# Designing a nanobody against a DUF2922 protein

The surface this nanobody covers is a largely hydrophobic patch formed by a strand, part of a helix and a loop. It belongs to a DUF2922 domain-containing protein from Bacilli. Every structure and binding effect described here is computed, and none has been measured.

Target sequence: MKEVLQLSFLTSASKAVHLQIQNPKQPVDPVAVNAAMDAIVGSDIFLFPTGRIIKKVAAKVNTSDTSILTLP

Starting nanobody: QVQLQESGGGLVQAGGSLRLSCAASERTISSYSTGWFRQAPGREREFLAQIIGPLGFLYYAESVKDRTTISRDNAKNTVYLEMNNLNADDTGIYFCAASRRLGRLFGDEDYYWGQGTQVTVSS

Backbone model:
């Protein structure tokens, strides 16, 4: 099973940006994720072509699983 | 100052996949924002993907995100690019680049660039 945590933000030009973390550790804790997103919004270290991050929008965990069928 | 060397280029059949490596010397690559770009003949250099800072945030160009994976092995000081379902438009020179500025890297300011590796997609 593969998990991807996607964090979505708005930039100063009102455009969405998405940052991803592959295979986040342990059960994803919404409180910890929220605190991390607040820290990202409060930091000045991310610069996108559409400007700086100004607002958190959403966090999603996408999971996928693949089973290989053995054919006769 | 970081030096970057790409490898893994070559001839690939259409529908196939590429897996490129970008080895960094002398510095911990996790302290940088490292990305992959490509340049087809007669075209401007195109951003593909980057992996950002110690936490390894991933950011992909929309045009290739469905078939592209960037990853990093901090122990080997190496960043990888994997791209599937190749076609002739994917032919070009693929460059690894690193910057001390975190975040998505348009504008090419303080990049350290590799020499590039040629990928040619044939039918």
């Amino acid at each position: 099973m593969k998990e991807v945590l996607q964090l979505s933000f708005l930039t100063s030009a009102s455009k969405a940006v998405h940052l991803q973390i592959q295979n986040p550790k342990q059960p994803v804790d919404p409180v910890a994720v929220n605190a991390a997103m607040d820290a990202i919004v409060g930091s000045d270290i991310f610069l996108f072509p559409t400007g700086r991050i100004i607002k958190k929008v959403a966090a999603k965990v996408n999971t996928s699983d693949t089973s290989i069928l053995t054919l006769p | 100052q970081v030096q970057l060397q790409e490898s893994g280029g070559g001839l690939v059949q259409a529908g196939g996949s590429l897996r490129l490596s970008c080895a960094a010397s002398e510095r911990t690559i996790s302290s940088y924002s490292t990305g992959w770009f490509r340049q087809a003949p007669g075209r401007e250099r195109e951003f593909l993907a980057q992996i950002i800072g110690p936490l390894g945030f991933l950011y992909y160009a929309e045009s290739v995100k469905d078939r592209t994976t960037i990853s990093r092995d901090n122990a080997k000081n190496t960043v990888y690019l994997e791209m599937n379902n190749l076609n002739a438009d994917d032919t070009g020179i693929y460059f690894c680049a690193a910057s001390r500025r975190l975040g998505r890297l348009f504008g090419d300011e303080d990049y350290y660039w590799g020499q590039g590796t040629q990928v040619t997609v044939s039918s």

On the target, the strand runs from His18 to Gln22, the helix supplies Ile40, and the loop spans Ile45 to Pro49. Numbering is sequential along each chain, with no antibody scheme. All mutations are in the nanobody's binding loops, CDR1 to CDR3. Each trial modifies the baseline, the best design so far, and is judged against it. The first baseline is the starting nanobody, which the model cannot place reliably on the target.

Trial 1. What happens with alanine in place of both Tyr59 (CDR2) and Gly103 (CDR3), and phenylalanine in place of Arg104 (CDR3)? Prediction: The mutations are expected to reduce affinity. CDR2 loses a ring and CDR3 a charge, but neither design has a dependable pose, so contacts cannot explain the result.

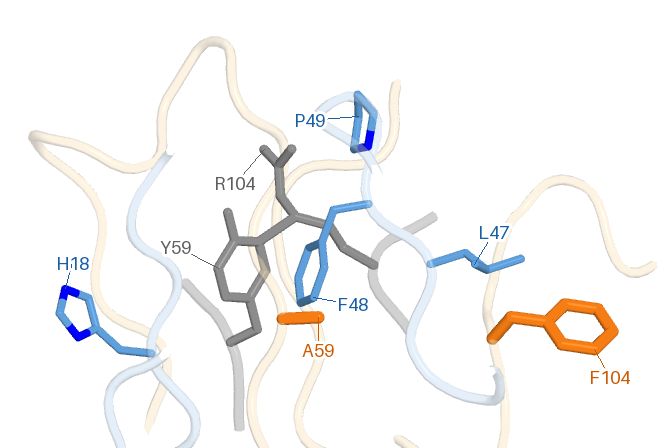
Alanine in place of Tyr59 and phenylalanine in place of Arg104, with old side chains gray, new ones orange, and target His18, Leu47, Phe48 and Pro49 blue. In every panel, a dashed line is a polar contact in that particular model; the text counts only contacts that most of the models share.

Trial 2. What about tryptophan in place of both Tyr59 and Leu102, with valine in place of Phe106? Prediction: Binding is less likely, by the model. Adding a bulky ring to each of CDR2 and CDR3 leaves the placement uncertain.

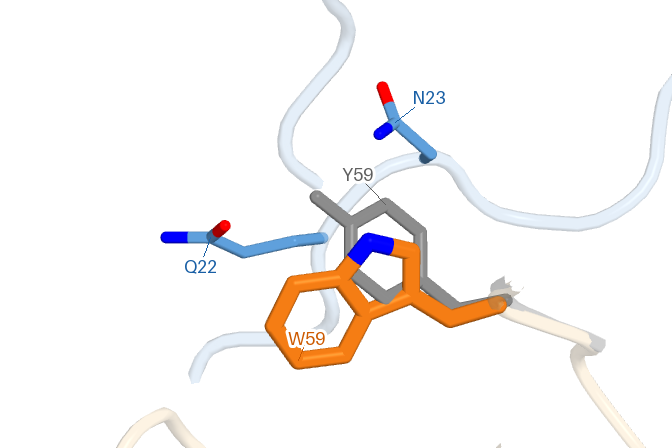
Tryptophan in place of Tyr59 near target Gln22 and Asn23, the baseline overlaid on the variant's pose.

Trial 3. How do glycine in place of Leu58, aspartate in place of Arg101 and histidine in place of Arg104 fare? Prediction: Expected affinity falls. CDR2 gains flexibility and CDR3 sheds positive charge, with no clear interface emerging.

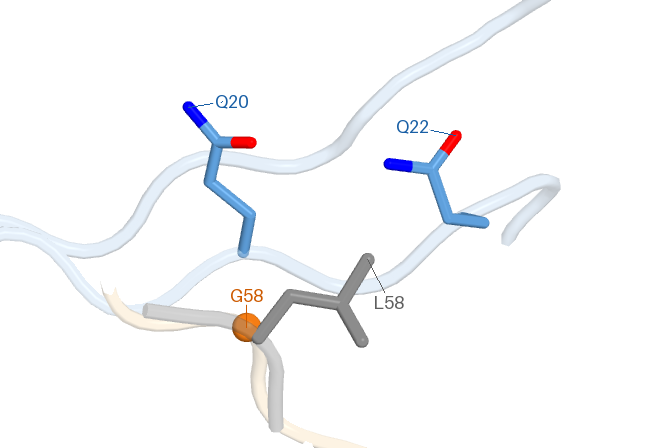
Glycine in place of Leu58, with target Gln20 and Gln22.

Trial 4. What does isoleucine in place of both Arg101 and Phe106 do? Prediction: This variant is less likely to bind, by the model. CDR3 trades a charge and a ring for branched hydrocarbon, and its position stays unresolved.

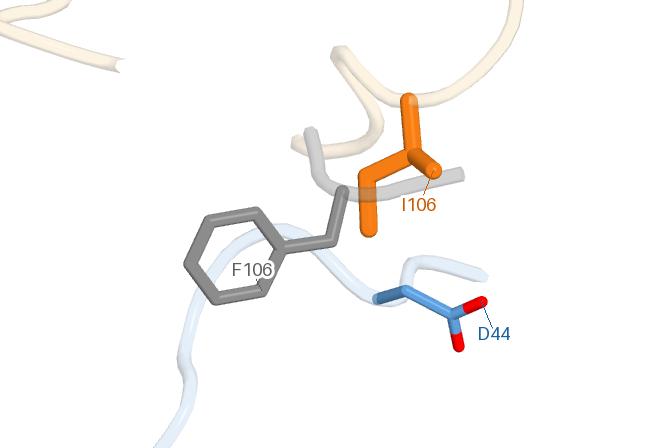
Isoleucine in place of Phe106 near target Asp44, the baseline overlaid on the variant's pose.

Trial 5. What follows from valine in place of Ile52, lysine in place of Leu58 and methionine in place of Leu102? Prediction: Reduced affinity is expected. CDR2 becomes less hydrophobic, though no trustworthy contacts link that to the loss.

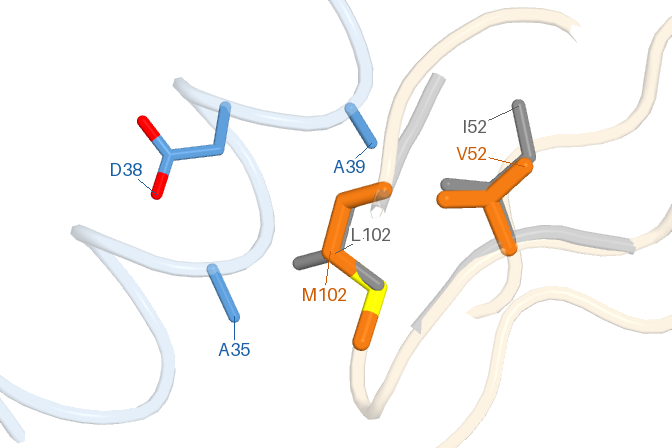
Methionine in place of Leu102 and valine in place of Ile52 near target Ala35, Asp38 and Ala39, with the baseline overlaid.

Trial 6. How about phenylalanine in place of Tyr59, leucine in place of Arg104 and isoleucine in place of Phe106? Prediction: The model finds binding less likely. Removing a hydroxyl and a charge makes the loops greasier without settling the pose.

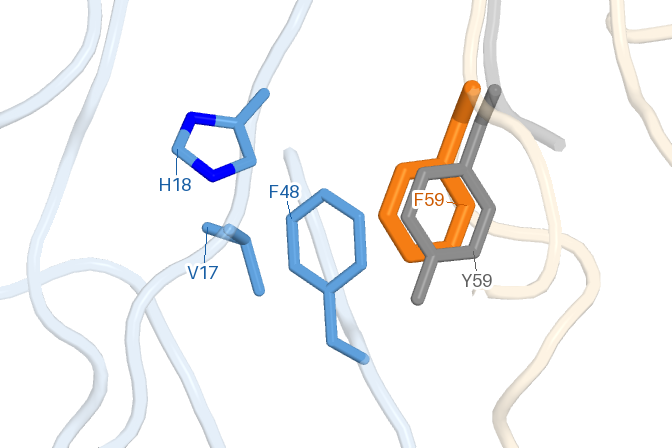
Phenylalanine in place of Tyr59, with target Val17, His18 and Phe48.

Trial 7. What if CDR2 carries tyrosine in place of Phe57 and isoleucine in place of Tyr59? Prediction: The pair is expected to reduce affinity. One ring gains a hydroxyl and another disappears, but their partners remain uncertain.

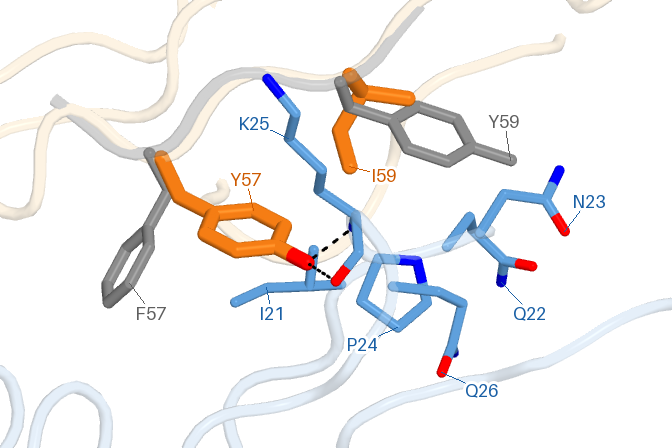
Tyrosine in place of Phe57 and isoleucine in place of Tyr59 near target Ile21 to Gln26, with the baseline overlaid.

Trial 8. What comes of tryptophan in place of Phe57, histidine in place of Leu58 and leucine in place of Gly103? Prediction: Binding becomes less likely, by the model. The added bulk brings no well-defined fit.

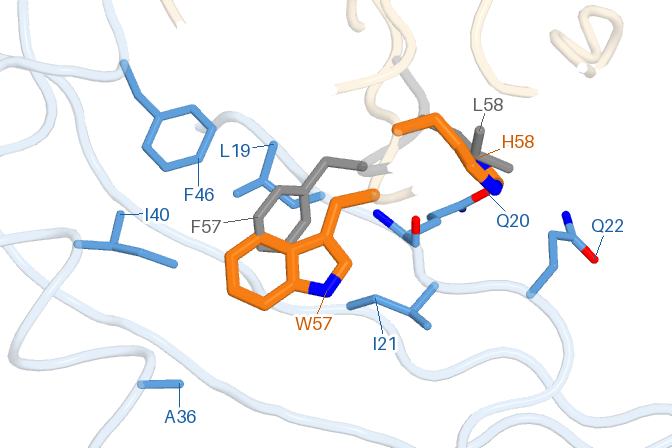
Tryptophan in place of Phe57 and histidine in place of Leu58, with target Leu19 to Gln22, Ile40 and Phe46.

Trial 9. How do tryptophan in place of Leu58 and methionine in place of Leu102 perform? Prediction: Affinity is expected to drop. Both positions stay hydrophobic, and the pose is too doubtful to supply a reason.

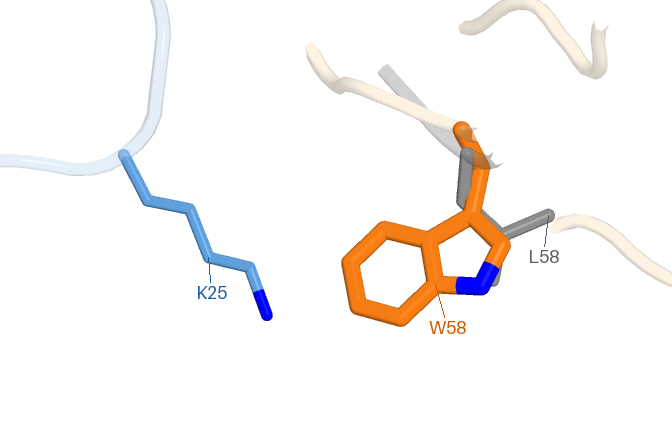
Tryptophan in place of Leu58 near target Lys25, the baseline overlaid on the variant's pose.

Trial 10. What about tyrosine in place of both Gly56 and Gly103, with histidine in place of Tyr59? Prediction: The combination is less likely to bind, by the model. Losing two glycines restricts the backbone, yet the placement remains ambiguous.

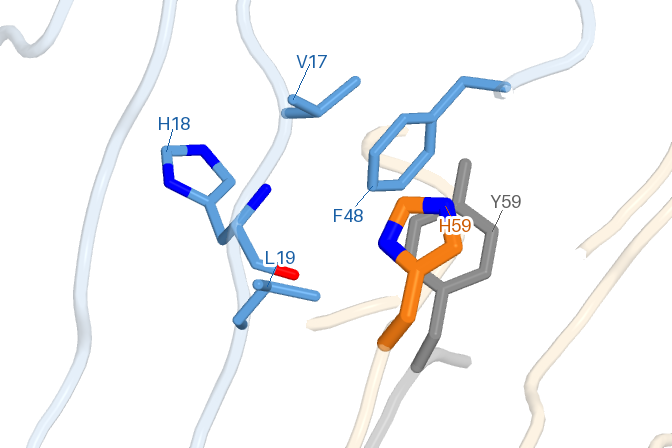
Histidine in place of Tyr59, with target Val17, His18, Leu19 and Phe48.

Trial 11. What results from tyrosine in place of Phe57, phenylalanine in place of Leu102 and lysine in place of Arg104? Prediction: These fairly conservative mutations are expected to reduce affinity. Again there are no reliable contacts to interpret.

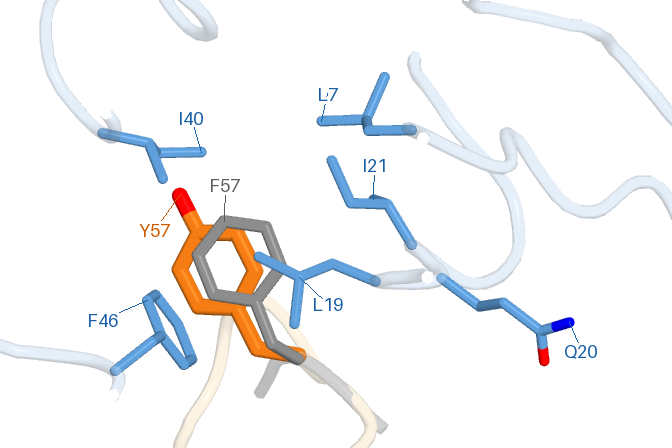
Tyrosine in place of Phe57, with target Leu19, Ile21, Ile40 and Phe46.

Trial 12. What if CDR3 takes isoleucine in place of Leu102, proline in place of Arg104 and arginine in place of Phe106? Prediction: By the model, binding is less likely. Constraining the loop and moving its charge yields no convincing pose.

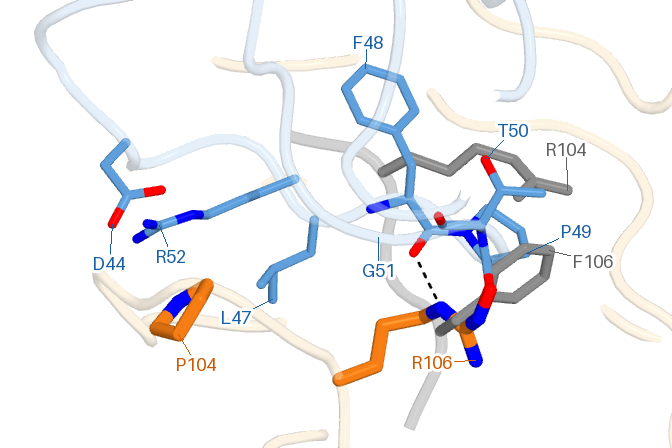
Proline in place of Arg104 and arginine in place of Phe106 near target Asp44 and Leu47 to Arg52, with the baseline overlaid.

Trial 13. How do phenylalanine in place of Ile52 and valine in place of both Tyr59 and Arg104 fare? Prediction: Lower affinity is expected, with no dependable interface to show why. The starting nanobody remains the baseline.

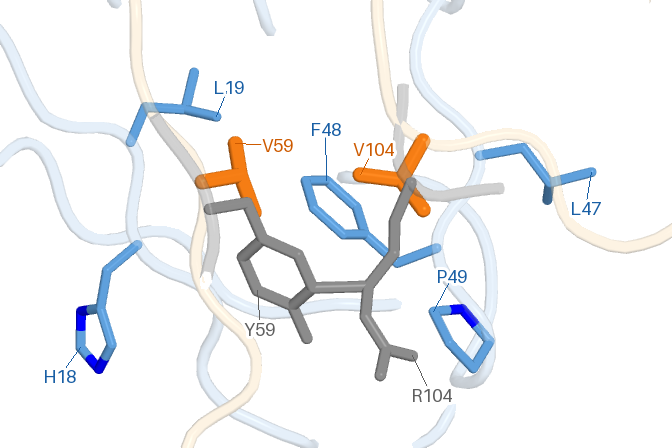
Valine in place of Tyr59 and Arg104, with target His18, Leu19 and Leu47 to Pro49.

Trial 14. What happens with methionine in place of Ile52 and alanine in place of Leu105? Prediction: The pair is expected to enhance affinity, and both mutations enter the baseline. Where no contacts could be trusted before, Met52 in CDR2 now rests against target Phe46. In CDR3, Ala105 forms a backbone hydrogen bond with target Leu47 and nestles against target Phe48 and Pro49. The smaller alanine may let the backbones approach, while flexible methionine may adapt to the aromatic ring, but neither mutation is tested alone.

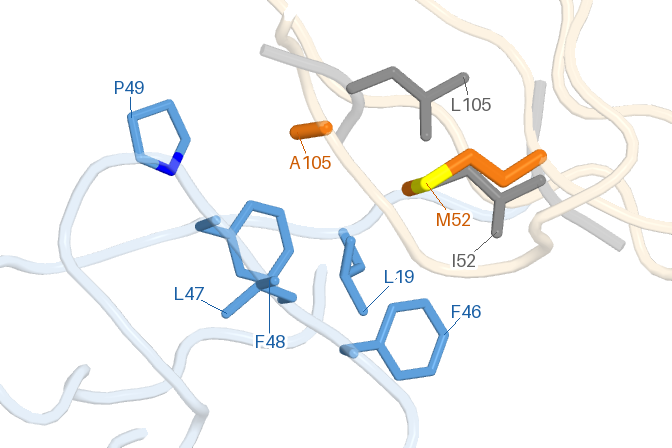
Alanine in place of Leu105 and methionine in place of Ile52, with target Leu19 and Phe46 to Pro49.

Trial 15. What about tryptophan in place of Gly103 and proline in place of Ala105? Prediction: Binding is less likely, by the model, so the baseline stands. Both old residues hydrogen-bond through their backbones to target Leu47, whereas the variant cannot be placed reliably. Proline lacks an amide hydrogen and could disrupt that pairing, although tryptophan's bulk may also contribute.

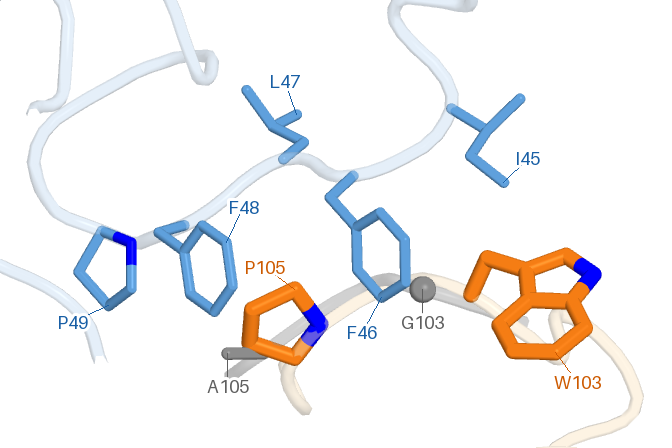
Proline in place of Ala105 and tryptophan in place of Gly103, with target Ile45 to Pro49.

Trial 16. What follows from threonine in place of Ser31, valine in place of Thr34 and tyrosine in place of Gly103? Prediction: The set is expected to enhance affinity greatly, and all three are carried forward. Tyr103 keeps glycine's backbone bond to target Leu47 and adds packing against target Ile45 and Phe46. Elsewhere, binder Tyr59 gains contact with target Val17, while binder Leu58 loses contact with target Gln22. Covering hydrophobic side chains with a ring plausibly helps, though the same tyrosine appears in the unsuccessful combination of trial 10. The two CDR1 positions make no lasting target contact before or after, but could act indirectly.

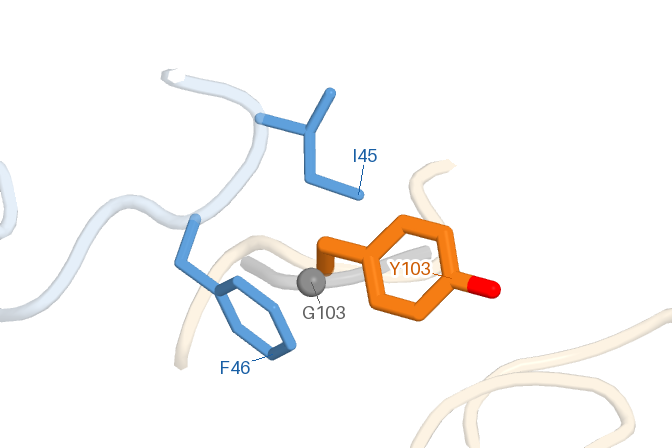
Tyrosine in place of Gly103, with target Ile45 and Phe46.

Trial 17. How do threonine in place of Gly107, glycine in place of Glu109 and serine in place of Asp110 perform? Prediction: This variant is more likely to bind, by the model, and becomes the baseline. None of the old CDR3 residues steadily touches the target, and of the new ones only Thr107 grazes it, at Pro49. Removing two negative charges or reshaping the loop might matter, but the contacts explain little.

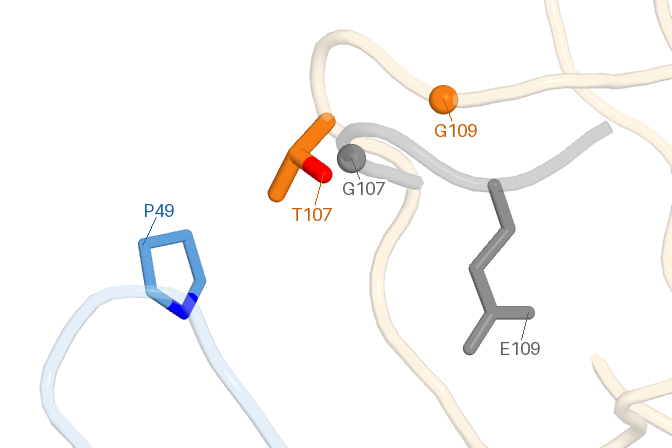
Threonine in place of Gly107 and glycine in place of Glu109, with target Pro49.

Trial 18. What comes of histidine in place of Leu58 and phenylalanine in place of both Tyr59 and Arg104? Prediction: A large reduction in affinity is expected, and the baseline is unchanged. In that baseline, Leu58 lies against target Gln20 and bonds to its backbone, Tyr59 meets target Phe48, and Arg104 leans on target Leu47. The variant has no credible pose. Disturbing strand and loop contacts together may be responsible, but no single mutation can be blamed.

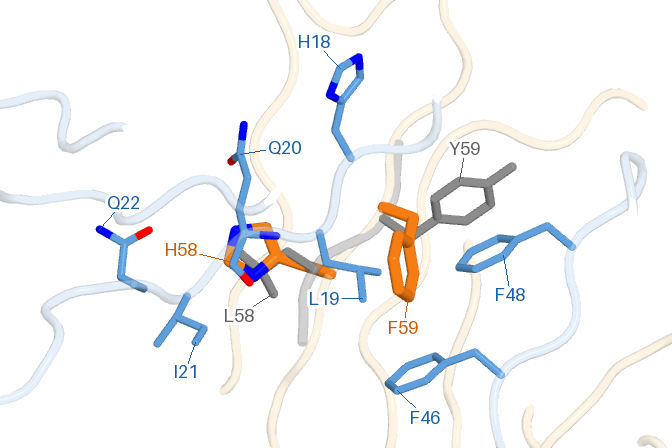
Phenylalanine in place of Tyr59 and histidine in place of Leu58, overlaid on the baseline's pose, with target His18 to Gln22, Phe46 and Phe48.

Trial 19. What do leucine in place of Phe57 and arginine in place of Tyr103 do? Prediction: They make binding far less likely, by the model, and are not kept. Phe57 reaches target Leu19, Ile21, Ile40 and Phe46, whereas the smaller leucine retains only Ile21 and Phe46. Arg103 keeps tyrosine's partners and backbone bond, and binder Thr107 presses more fully on target Pro49. A poorly filled hydrophobic cluster is a plausible cause, though arginine's charge beside nonpolar residues could also cost.

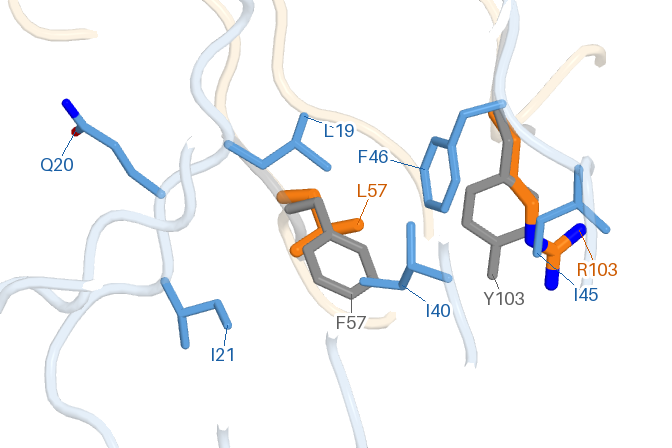
Leucine in place of Phe57 and arginine in place of Tyr103, with target Leu19, Ile21, Ile40, Ile45 and Phe46.

The best design combines the mutations of trials 14, 16 and 17. It has a confidently modelled interface and is predicted to be far more likely to bind than the start.

Final nanobody: QVQLQESGGGLVQAGGSLRLSCAASERTISTYSVGWFRQAPGREREFLAQIMGPLGFLYYAESVKDRTTISRDNAKNTVYLEMNNLNADDTGIYFCAASRRLYRAFTDGSYYWGQGTQVTVSS

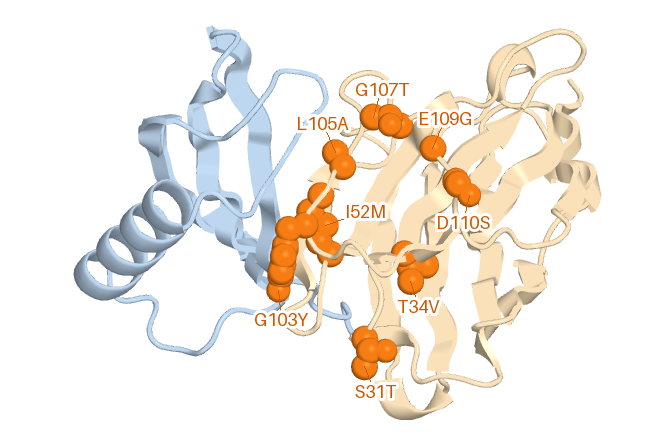
The whole final complex, target pale blue and binder pale orange, with side chains that differ from the start as orange spheres.

Against this target, the predictions favor hydrophobic packing combined with backbone pairing. In CDR2, that means a large nonpolar ring, Phe57, bridging the target's strand, helix and loop, with flexible Met52 on target Phe46 and aromatic Tyr59 on target Phe48. Binder Leu58 pairs with the backbone of target Gln20, a residue that framework Tyr60 also touches. In CDR3, aromatic Tyr103 and small Ala105 cover the target's loop and bond to its Leu47 backbone, while the long side chain of binder Arg104 lies against that leucine. A less acidic end to CDR3 may also help.

The predictions disfavor combinations that shrink position 57 while charging 103, put proline at 105 with tryptophan at 103, or replace 58, 59 and 104 together. Because every trial changes several residues, each preference for a single position remains an inference.